# Side-chain swaps in a nanobody against a cyanobacterial chemotaxis regulator

The target was a Cyanophyceae chemotaxis response regulator containing a CheY-like receiver domain and a methylesterase domain, possibly represented here by just one domain.

Target sequence: MAPTKVLIVEDSPVAMEVLQRLFKSTPEVEIVGTARNGQEALAMIPRLNPTVICTDFHMEPIDGLELTKQVMANYPRPILVLSNSVKADDTKNVFALLQAGASDIYPKPLGGEYAEYEAIKQKILSKIKLLSGMSVKARPLN

Starting nanobody, numbered sequentially: QVQLQESGGGLVQAGGSLRLSCAASGSDDKPDSMGWYRQAPGKQREFVAISVGNYIKYAGSVKGRFTISRDNAKNTVYLQMNSLEPEDTAVYYCNVIVDGGSYWGQGTQVTVSA

Here is the predicted structure of the unmutated complex.
Amino acid sequence: MAPTKVLIVEDSPVAMEVLQRLFKSTPEVEIVGTARNGQEALAMIPRLNPTVICTDFHMEPIDGLELTKQVMANYPRPILVLSNSVKADDTKNVFALLQAGASDIYPKPLGGEYAEYEAIKQKILSKIKLLSGMSVKARPLN
Amino acid sequence: QVQLQESGGGLVQAGGSLRLSCAASGSDDKPDSMGWYRQAPGKQREFVAISVGNYIKYAGSVKGRFTISRDNAKNTVYLQMNSLEPEDTAVYYCNVIVDGGSYWGQGTQVTVSA
């Protein structure tokens, strides 16, 4: 079975390195590119044709919400949003992302205890596998 | 190797206009994105205007005053800067993304005097 082609969109060099290591830990995933913001991601998507896009939320010049809107309008793909903080009171951002067509939202694999990191890693890899089989519908802008 | 040729900077009085241009050469492929960033003394580089396919975005501080445009036949991006203010004084950098690579010009100085 061909590996899932993943585009990583992340503006933090430390977080990017962690995500690359995470995805390289399995032959089921191929990192087809990395982008440091939404501008780079949008420029890369048509050529790279990723199966799944993993993006940060807070980025400049184009953030994860705007990236999601543009992808779902022009090149609909499953989108996993990885957030540095997951709070119950962050409802506006979660709702906006889901309304724009993000497929899932999950915490970043932050440093800390190995057991917590490993559990988050395995969950992210499981979500990528699930998303790779999804068919998503375009969402027109307006 | 991609090369960027910037032009159009200079000194202008507040309320004046300038037009920056940046031509990309050295790649067989058309650029996926072209845009403008700027860096004022003592500040971090910030985006000004970017074009990715048909998508265009402006920084809030320049929206309505600056216009980005492209000539895809010449692989050239322009920045028409109207109603210039002293706060627009900065080194302006062309940014081009082609074949997954991000390339930067050497910068051109724009100075807006009161």

All structures were modelled, and their binding effects were predicted rather than measured.

## Step 1: Asn95→Thr

Asn95→Thr sharply weakened predicted affinity. The binder's Asn95, in CDR3, had hydrogen-bonded to the target's Gln39, and the variant found no reliable binding pose. Threonine is shorter and branched, so its hydroxyl probably could not stand in for the amide.

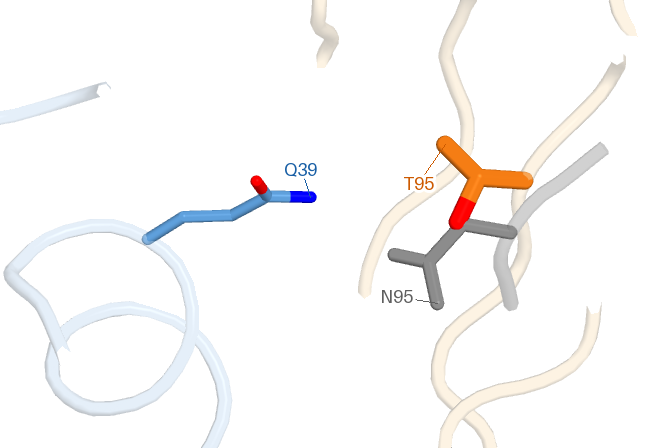
Asn95→Thr beside target Gln39, with the old side chain gray, the new one orange and target residues blue. Only one of the repeated predictions is pictured each time, with dashes for its possible hydrogen bonds; the text goes by what most predictions agree on, which may be fewer bonds.

## Step 2: Asn95→Thr + Asp99→Glu

The computed verdict on Asn95→Thr + Asp99→Glu was a badly impaired binder. Asp99, also in CDR3, had only grazed the target's Arg47. Lengthening that acid did not rescue the pose, and the threonine could account for the loss by itself.

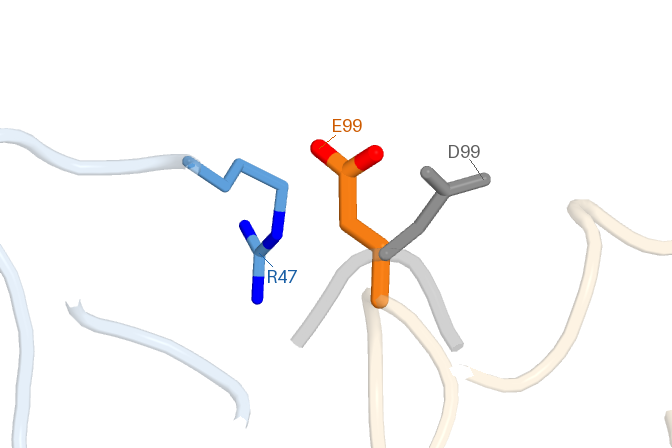
Asp99→Glu near target Arg47.

## Step 3: Ile50→Glu

After Ile50→Glu, the binder was predicted to hold on far more loosely than the running best. Ile50, in CDR2, had rested against the target's Gln39, Pro61 and Ile62. No dependable pose remained, plausibly because a carboxylate is costly to bury against proline and isoleucine.

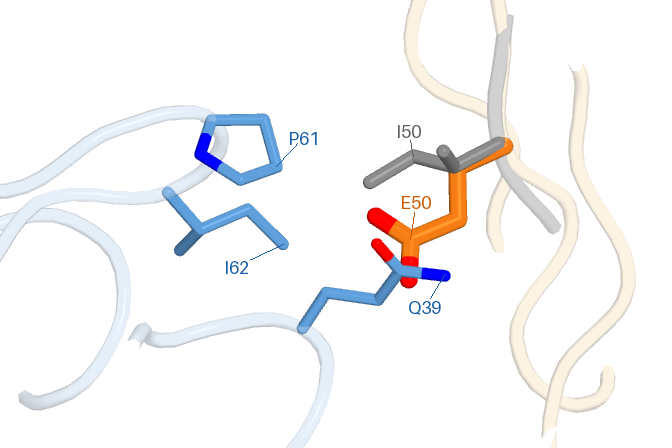
Ile50→Glu laid onto the earlier pose, with target Gln39, Pro61 and Ile62.

## Step 4: Asp99→Asn + Gly100→Ala + Ser102→Asp

Asp99→Asn + Gly100→Ala + Ser102→Asp greatly reduced predicted affinity. These CDR3 residues had only brushed the target: Asp99 at Arg47, Gly100 at Met44 and Arg47, and Ser102 at Arg36 and Glu40. A new acid near Glu40 may have been repelled, but such light contacts hardly explain why docking became unreliable.

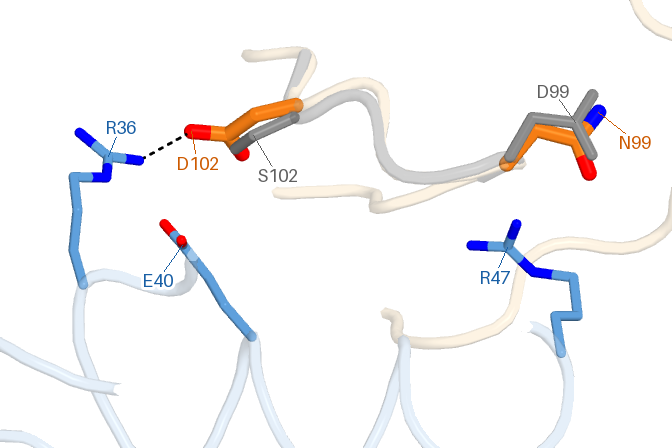
Ser102→Asp and Asp99→Asn with target Arg36, Glu40 and Arg47.

## Step 5: Ile97→His + Gly100→Tyr

The Ile97→His + Gly100→Tyr variant was modelled as a much poorer binder, with no convincing pose. CDR3's Ile97 had lain against the target's Gln39, Glu40 and Ala43. A polar ring may have fitted that helical surface badly, or tyrosine may have crowded the loop.

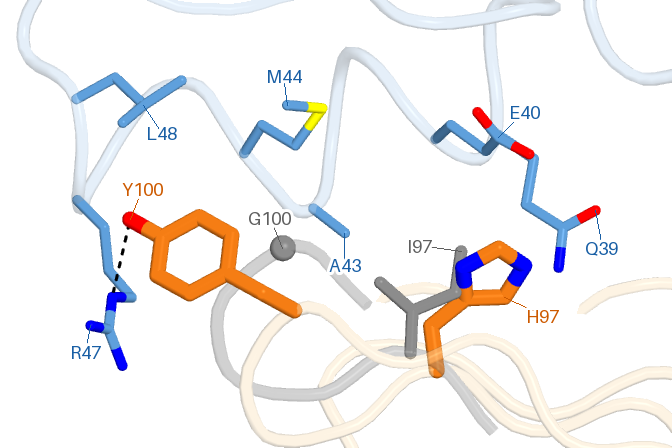
Ile97→His and Gly100→Tyr with target Gln39, Glu40, Ala43, Met44 and Arg47.

## Step 6: Asp32→Phe + Asn95→Thr

With Asp32→Phe + Asn95→Thr, the predicted grip was far looser than the running best's. Asp32, in CDR1, had sat against the target's Ala43. The pose became uncertain, as it had with Asn95→Thr alone, so this said little about phenylalanine.

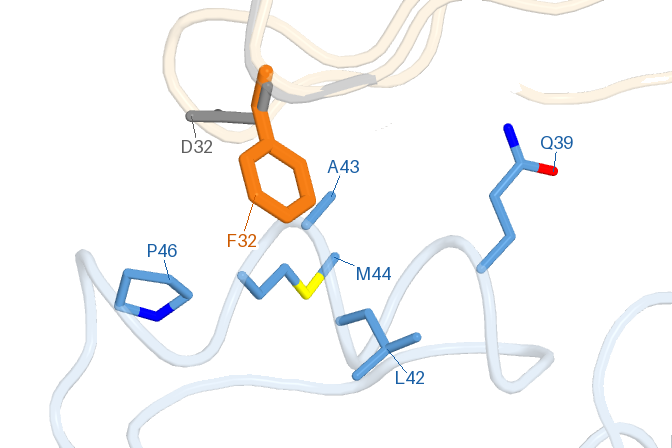
Asp32→Phe laid onto the earlier pose, with target Gln39, Leu42, Ala43 and Met44.

## Step 7: Ile50→Val + Ile97→Gly + Gly100→Leu

Ile50→Val + Ile97→Gly + Gly100→Leu cut predicted affinity severely and left no trustworthy pose. Both isoleucines had leaned on the target's Gln39, so trimming them probably removed packing around it. The leucine's own effect could not be separated.

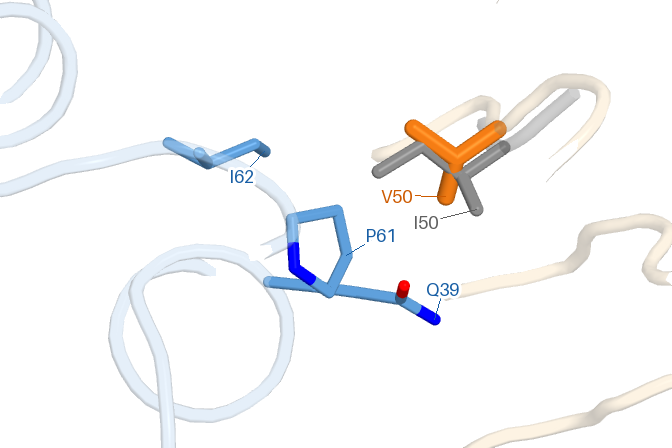
Ile50→Val with target Gln39, Pro61 and Ile62.

## Step 8: Ser102→Thr

The computed verdict on Ser102→Thr was an improved binder, which became the running best. Serine had skimmed the target's Arg36 and Glu40, whereas threonine skimmed only Glu40. Those contacts do not explain the gain, though threonine's preference for extended backbone may have steadied the end of CDR3.

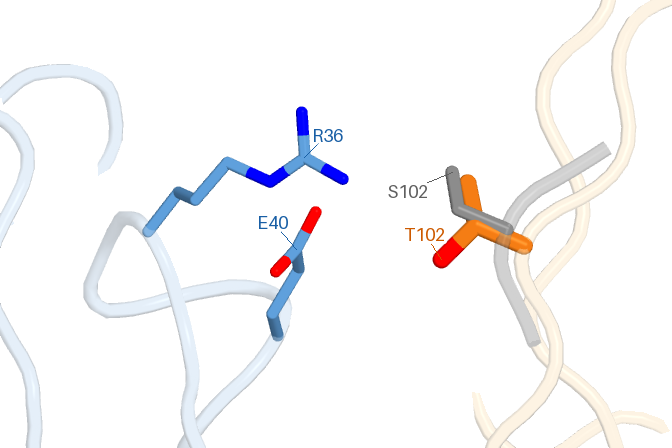
Ser102→Thr with target Arg36 and Glu40.

## Step 9: Ile50→Tyr + Lys57→Ile

After Ile50→Tyr + Lys57→Ile, the binder was expected to hold on much more loosely than the running best, now carrying Thr102. CDR2's Lys57 had hydrogen-bonded to the backbone of target Pro61 at the start, but by now only grazed Ile62. Tyrosine may have been too bulky for Ile50's place, although either swap could have unsettled the pose.

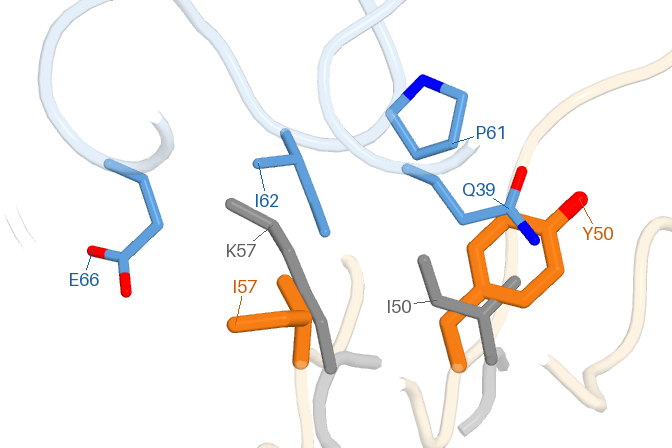
Ile50→Tyr and Lys57→Ile with target Gln39, Pro61, Ile62 and Glu66.

## Step 10: Tyr55→Arg + Lys57→Asp + Ile97→Val

Tyr55→Arg + Lys57→Asp + Ile97→Val lowered predicted affinity steeply. Tyr55, in CDR2, had packed against the target's Ile62, Glu66 and Gln70 and hydrogen-bonded to Glu66. Arginine could in principle pair with that glutamate, but no credible complex emerged. Losing the ring, reversing the charge at 57 and shortening Ile97 could each have contributed.

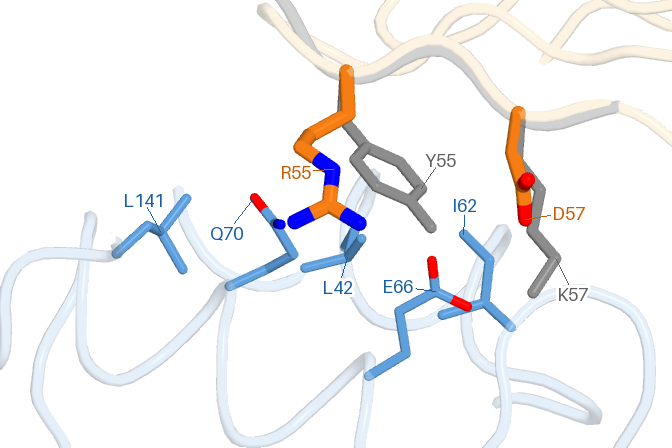
Tyr55→Arg and Lys57→Asp laid onto the earlier pose, with target Leu42, Ile62, Glu66 and Gln70.

## Step 11: Ile50→Leu + Thr102→Gln

The Ile50→Leu + Thr102→Gln variant came out as a weaker predicted binder. Leucine kept isoleucine's contacts with the target's Gln39, Pro61 and Ile62, and glutamine turned a glancing contact with Glu40 into a hydrogen bond. The contacts therefore do not explain the loss; giving up two beta-branched side chains may have mattered.

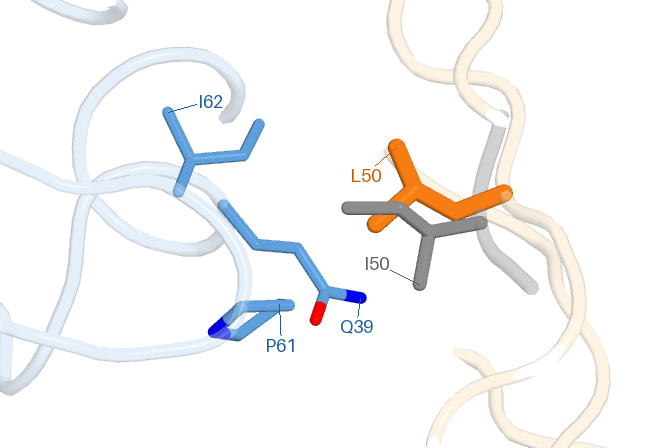
Ile50→Leu with target Gln39, Pro61 and Ile62.

## Step 12: Ile97→Lys

After Ile97→Lys, the modelled hold was far looser than the running best's, and the pose was unresolved. Although the target's Glu40 offered an opposite charge, the site apparently needed isoleucine's compact hydrocarbon against Gln39, Glu40 and Ala43.

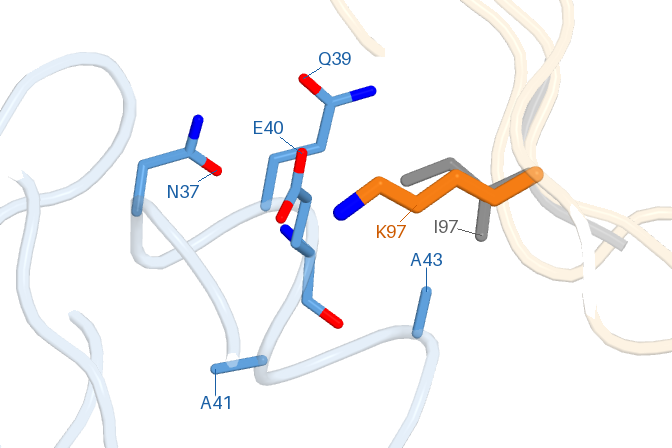
Ile97→Lys laid onto the earlier pose, with target Gln39, Glu40 and Ala43.

## Step 13: Ile50→Ala + Asn95→Gly + Asp99→Leu

Ile50→Ala + Asn95→Gly + Asp99→Leu weakened predicted affinity drastically, leaving no secure placement. It stripped away Ile50's bulk, the amide that bonded to target Gln39, and the salt bridge Asp99 made to target Arg47 in the running best. Given the earlier steps, I suspect the first two losses most.

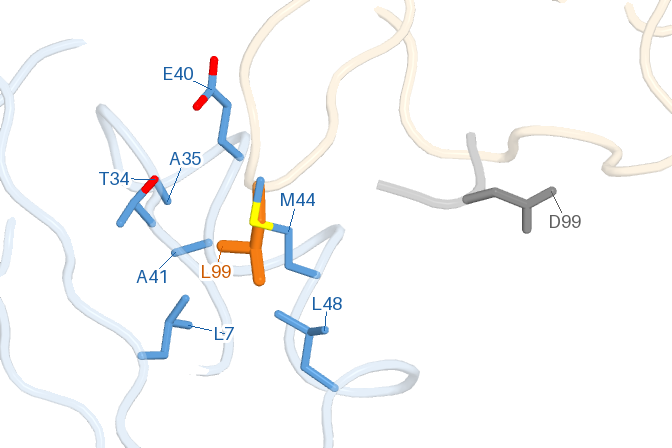
Asp99→Leu laid onto the earlier pose, with target Glu40, Met44 and Leu48.

## Step 14: Asp29→Gln + Ile50→Tyr

The computed verdict on Asp29→Gln + Ile50→Tyr was a heavily impaired binder. CDR1's Asp29 had been in only faint contact with the target's Arg47. Tyrosine at 50 again coincided with an ill-defined pose, consistent with crowding against the target's Gln39, Pro61 and Ile62, though it was never tested alone.

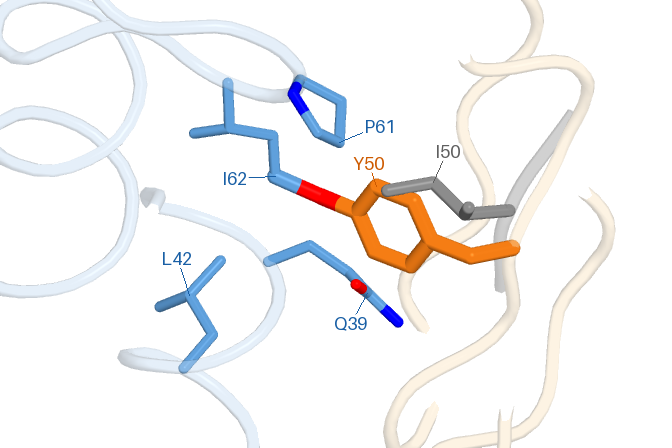
Ile50→Tyr with target Gln39, Leu42, Pro61 and Ile62.

## Step 15: Lys30→Ile + Asp99→Phe

After Lys30→Ile + Asp99→Phe, the binder was predicted to hold on more tightly than the running best, and both swaps were kept. CDR1's Lys30 had made no lasting contact, while isoleucine just reached the target's Arg47. Phe99 gave up the salt bridge to Arg47 and packed against it instead, as aromatic rings often do with arginine.

The binder's Asp32 now packed against Arg47 and formed a salt bridge with it, and Tyr55 gained contact with target Leu42. The arginine thus had both a ring and an acid as partners, a plausible source of the gain, though neither swap was isolated.

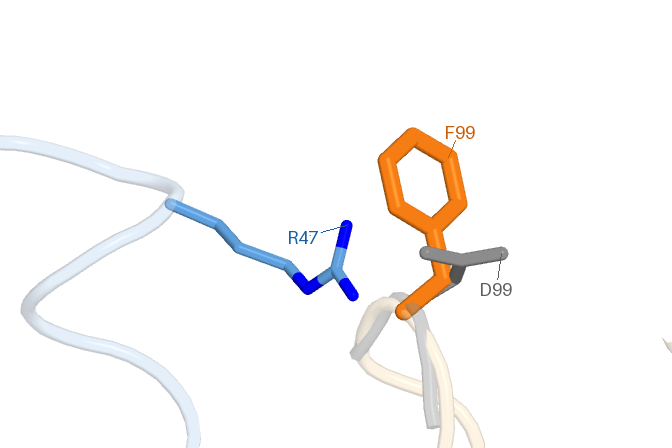
Asp99→Phe with target Arg47.

## Step 16: Ser33→Tyr + Tyr55→Leu

Ser33→Tyr + Tyr55→Leu greatly diminished predicted affinity and gave no believable pose. CDR1's small Ser33 had hydrogen-bonded to the target's Gln39, where tyrosine probably lacked room. Leucine, meanwhile, could not reproduce Tyr55's hydrogen bond to target Glu66. Either change might have sufficed.

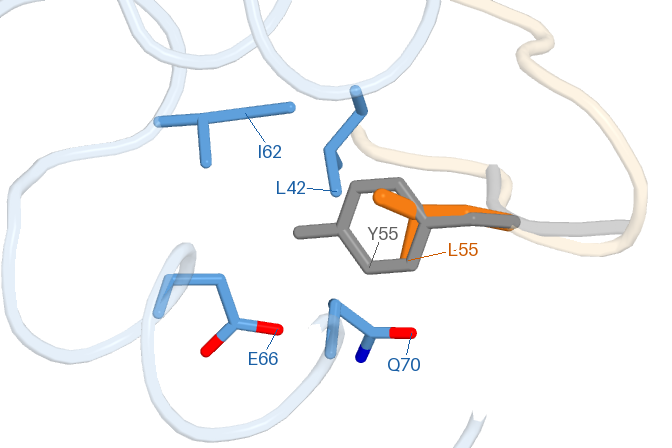
Tyr55→Leu laid onto the earlier pose, with target Leu42, Ile62, Glu66 and Gln70.

## Step 17: Ser33→Asp

The Ser33→Asp variant was computed to be a far poorer binder, with no settled orientation. Aspartate is larger than serine and charged, and it cannot donate a hydrogen bond. The contact with target Gln39 seemed to call for a small neutral hydroxyl.

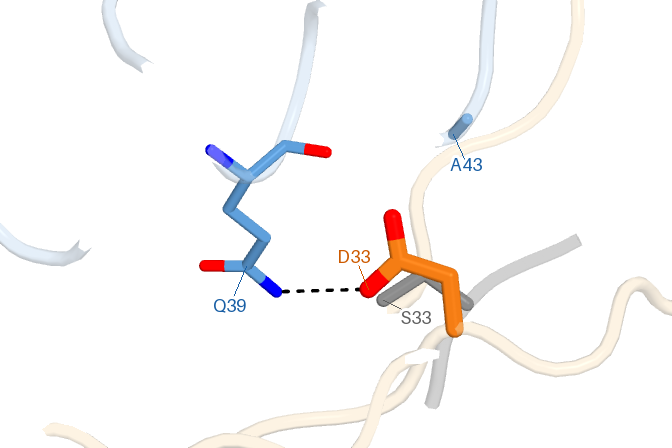
Ser33→Asp with target Gln39 and Ala43.

## Step 18: Val52→Ile + Gly100→Val + Gly101→Arg

After Val52→Ile + Gly100→Val + Gly101→Arg, the predicted hold was tighter than the running best's, and all three swaps were kept. In CDR2, Val52 had touched the target's Leu42 and Ala43, whereas isoleucine touched Gln39 and Leu42. Val100 met target Met44, where glycine had made no steady contact, and Phe99 also reached Met44. Arg101, like the glycine before it, had no lasting partner.

Asp32 lost its packing against Arg47 but kept the salt bridge, and Ile50 lost contact with Ile62. Better nonpolar cover of Met44 may have outweighed these losses, but no single swap can take the credit.

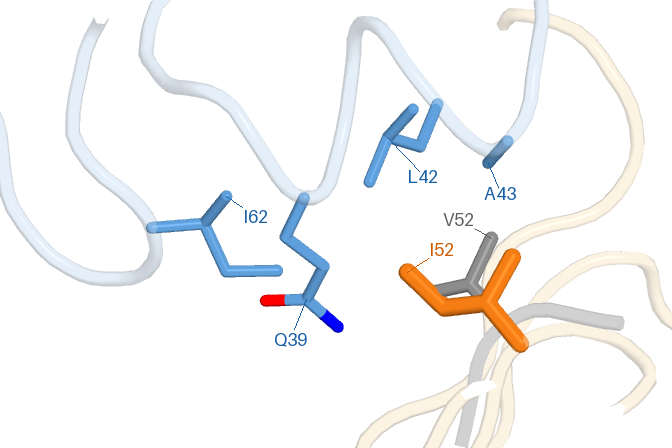
Val52→Ile with target Gln39, Leu42, Ala43 and Ile62.

## The resulting design

The best design overall carried Lys30→Ile + Val52→Ile + Asp99→Phe + Gly100→Val + Gly101→Arg + Ser102→Thr. It was predicted to bind far better than the start, with a confidently modelled interface.

Final sequence: QVQLQESGGGLVQAGGSLRLSCAASGSDDIPDSMGWYRQAPGKQREFVAISIGNYIKYAGSVKGRFTISRDNAKNTVYLQMNSLEPEDTAVYYCNVIVFVRTYWGQGTQVTVSA

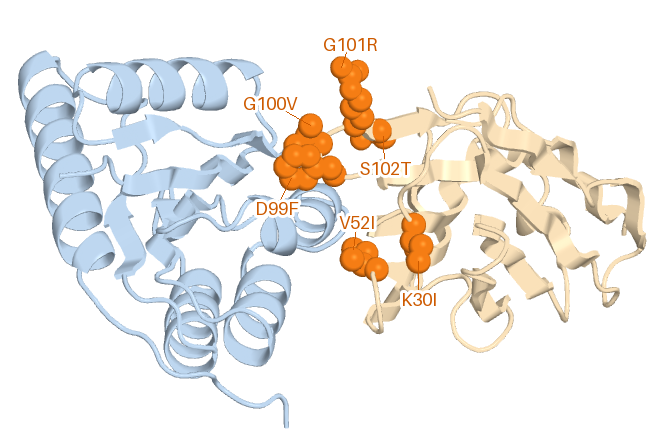
The whole final complex, with the target pale blue, the binder pale orange and side chains that differ from the start as orange spheres.

## What this target wants

The predictions favored a binder built around the target's Gln39, with hydrogen bonds from Ser33, Tyr37 and Asn95 and isoleucines packed beside it at 50, 52 and 97. The binder's Phe47 and Ile50 covered target Pro61, while Tyr55 supplied a ring against target Leu42, Ile62 and Gln70 and a hydroxyl for Glu66. The framework residues Tyr37 and Phe47 were never varied.

At the edge, the models favored nonpolar side chains at 99 and 100 over the target's Met44, with Phe99 also reaching Arg47 and Leu48, and acids at 29 and 32 paired with Arg47. Threonine was preferred at 102 despite making little contact.

The predictions argued against charge at binder positions 33, 50 and 97, and against exchanging Asn95 for threonine. Resizing Ile50 or replacing Tyr55 also fared poorly, though only in combination with other swaps.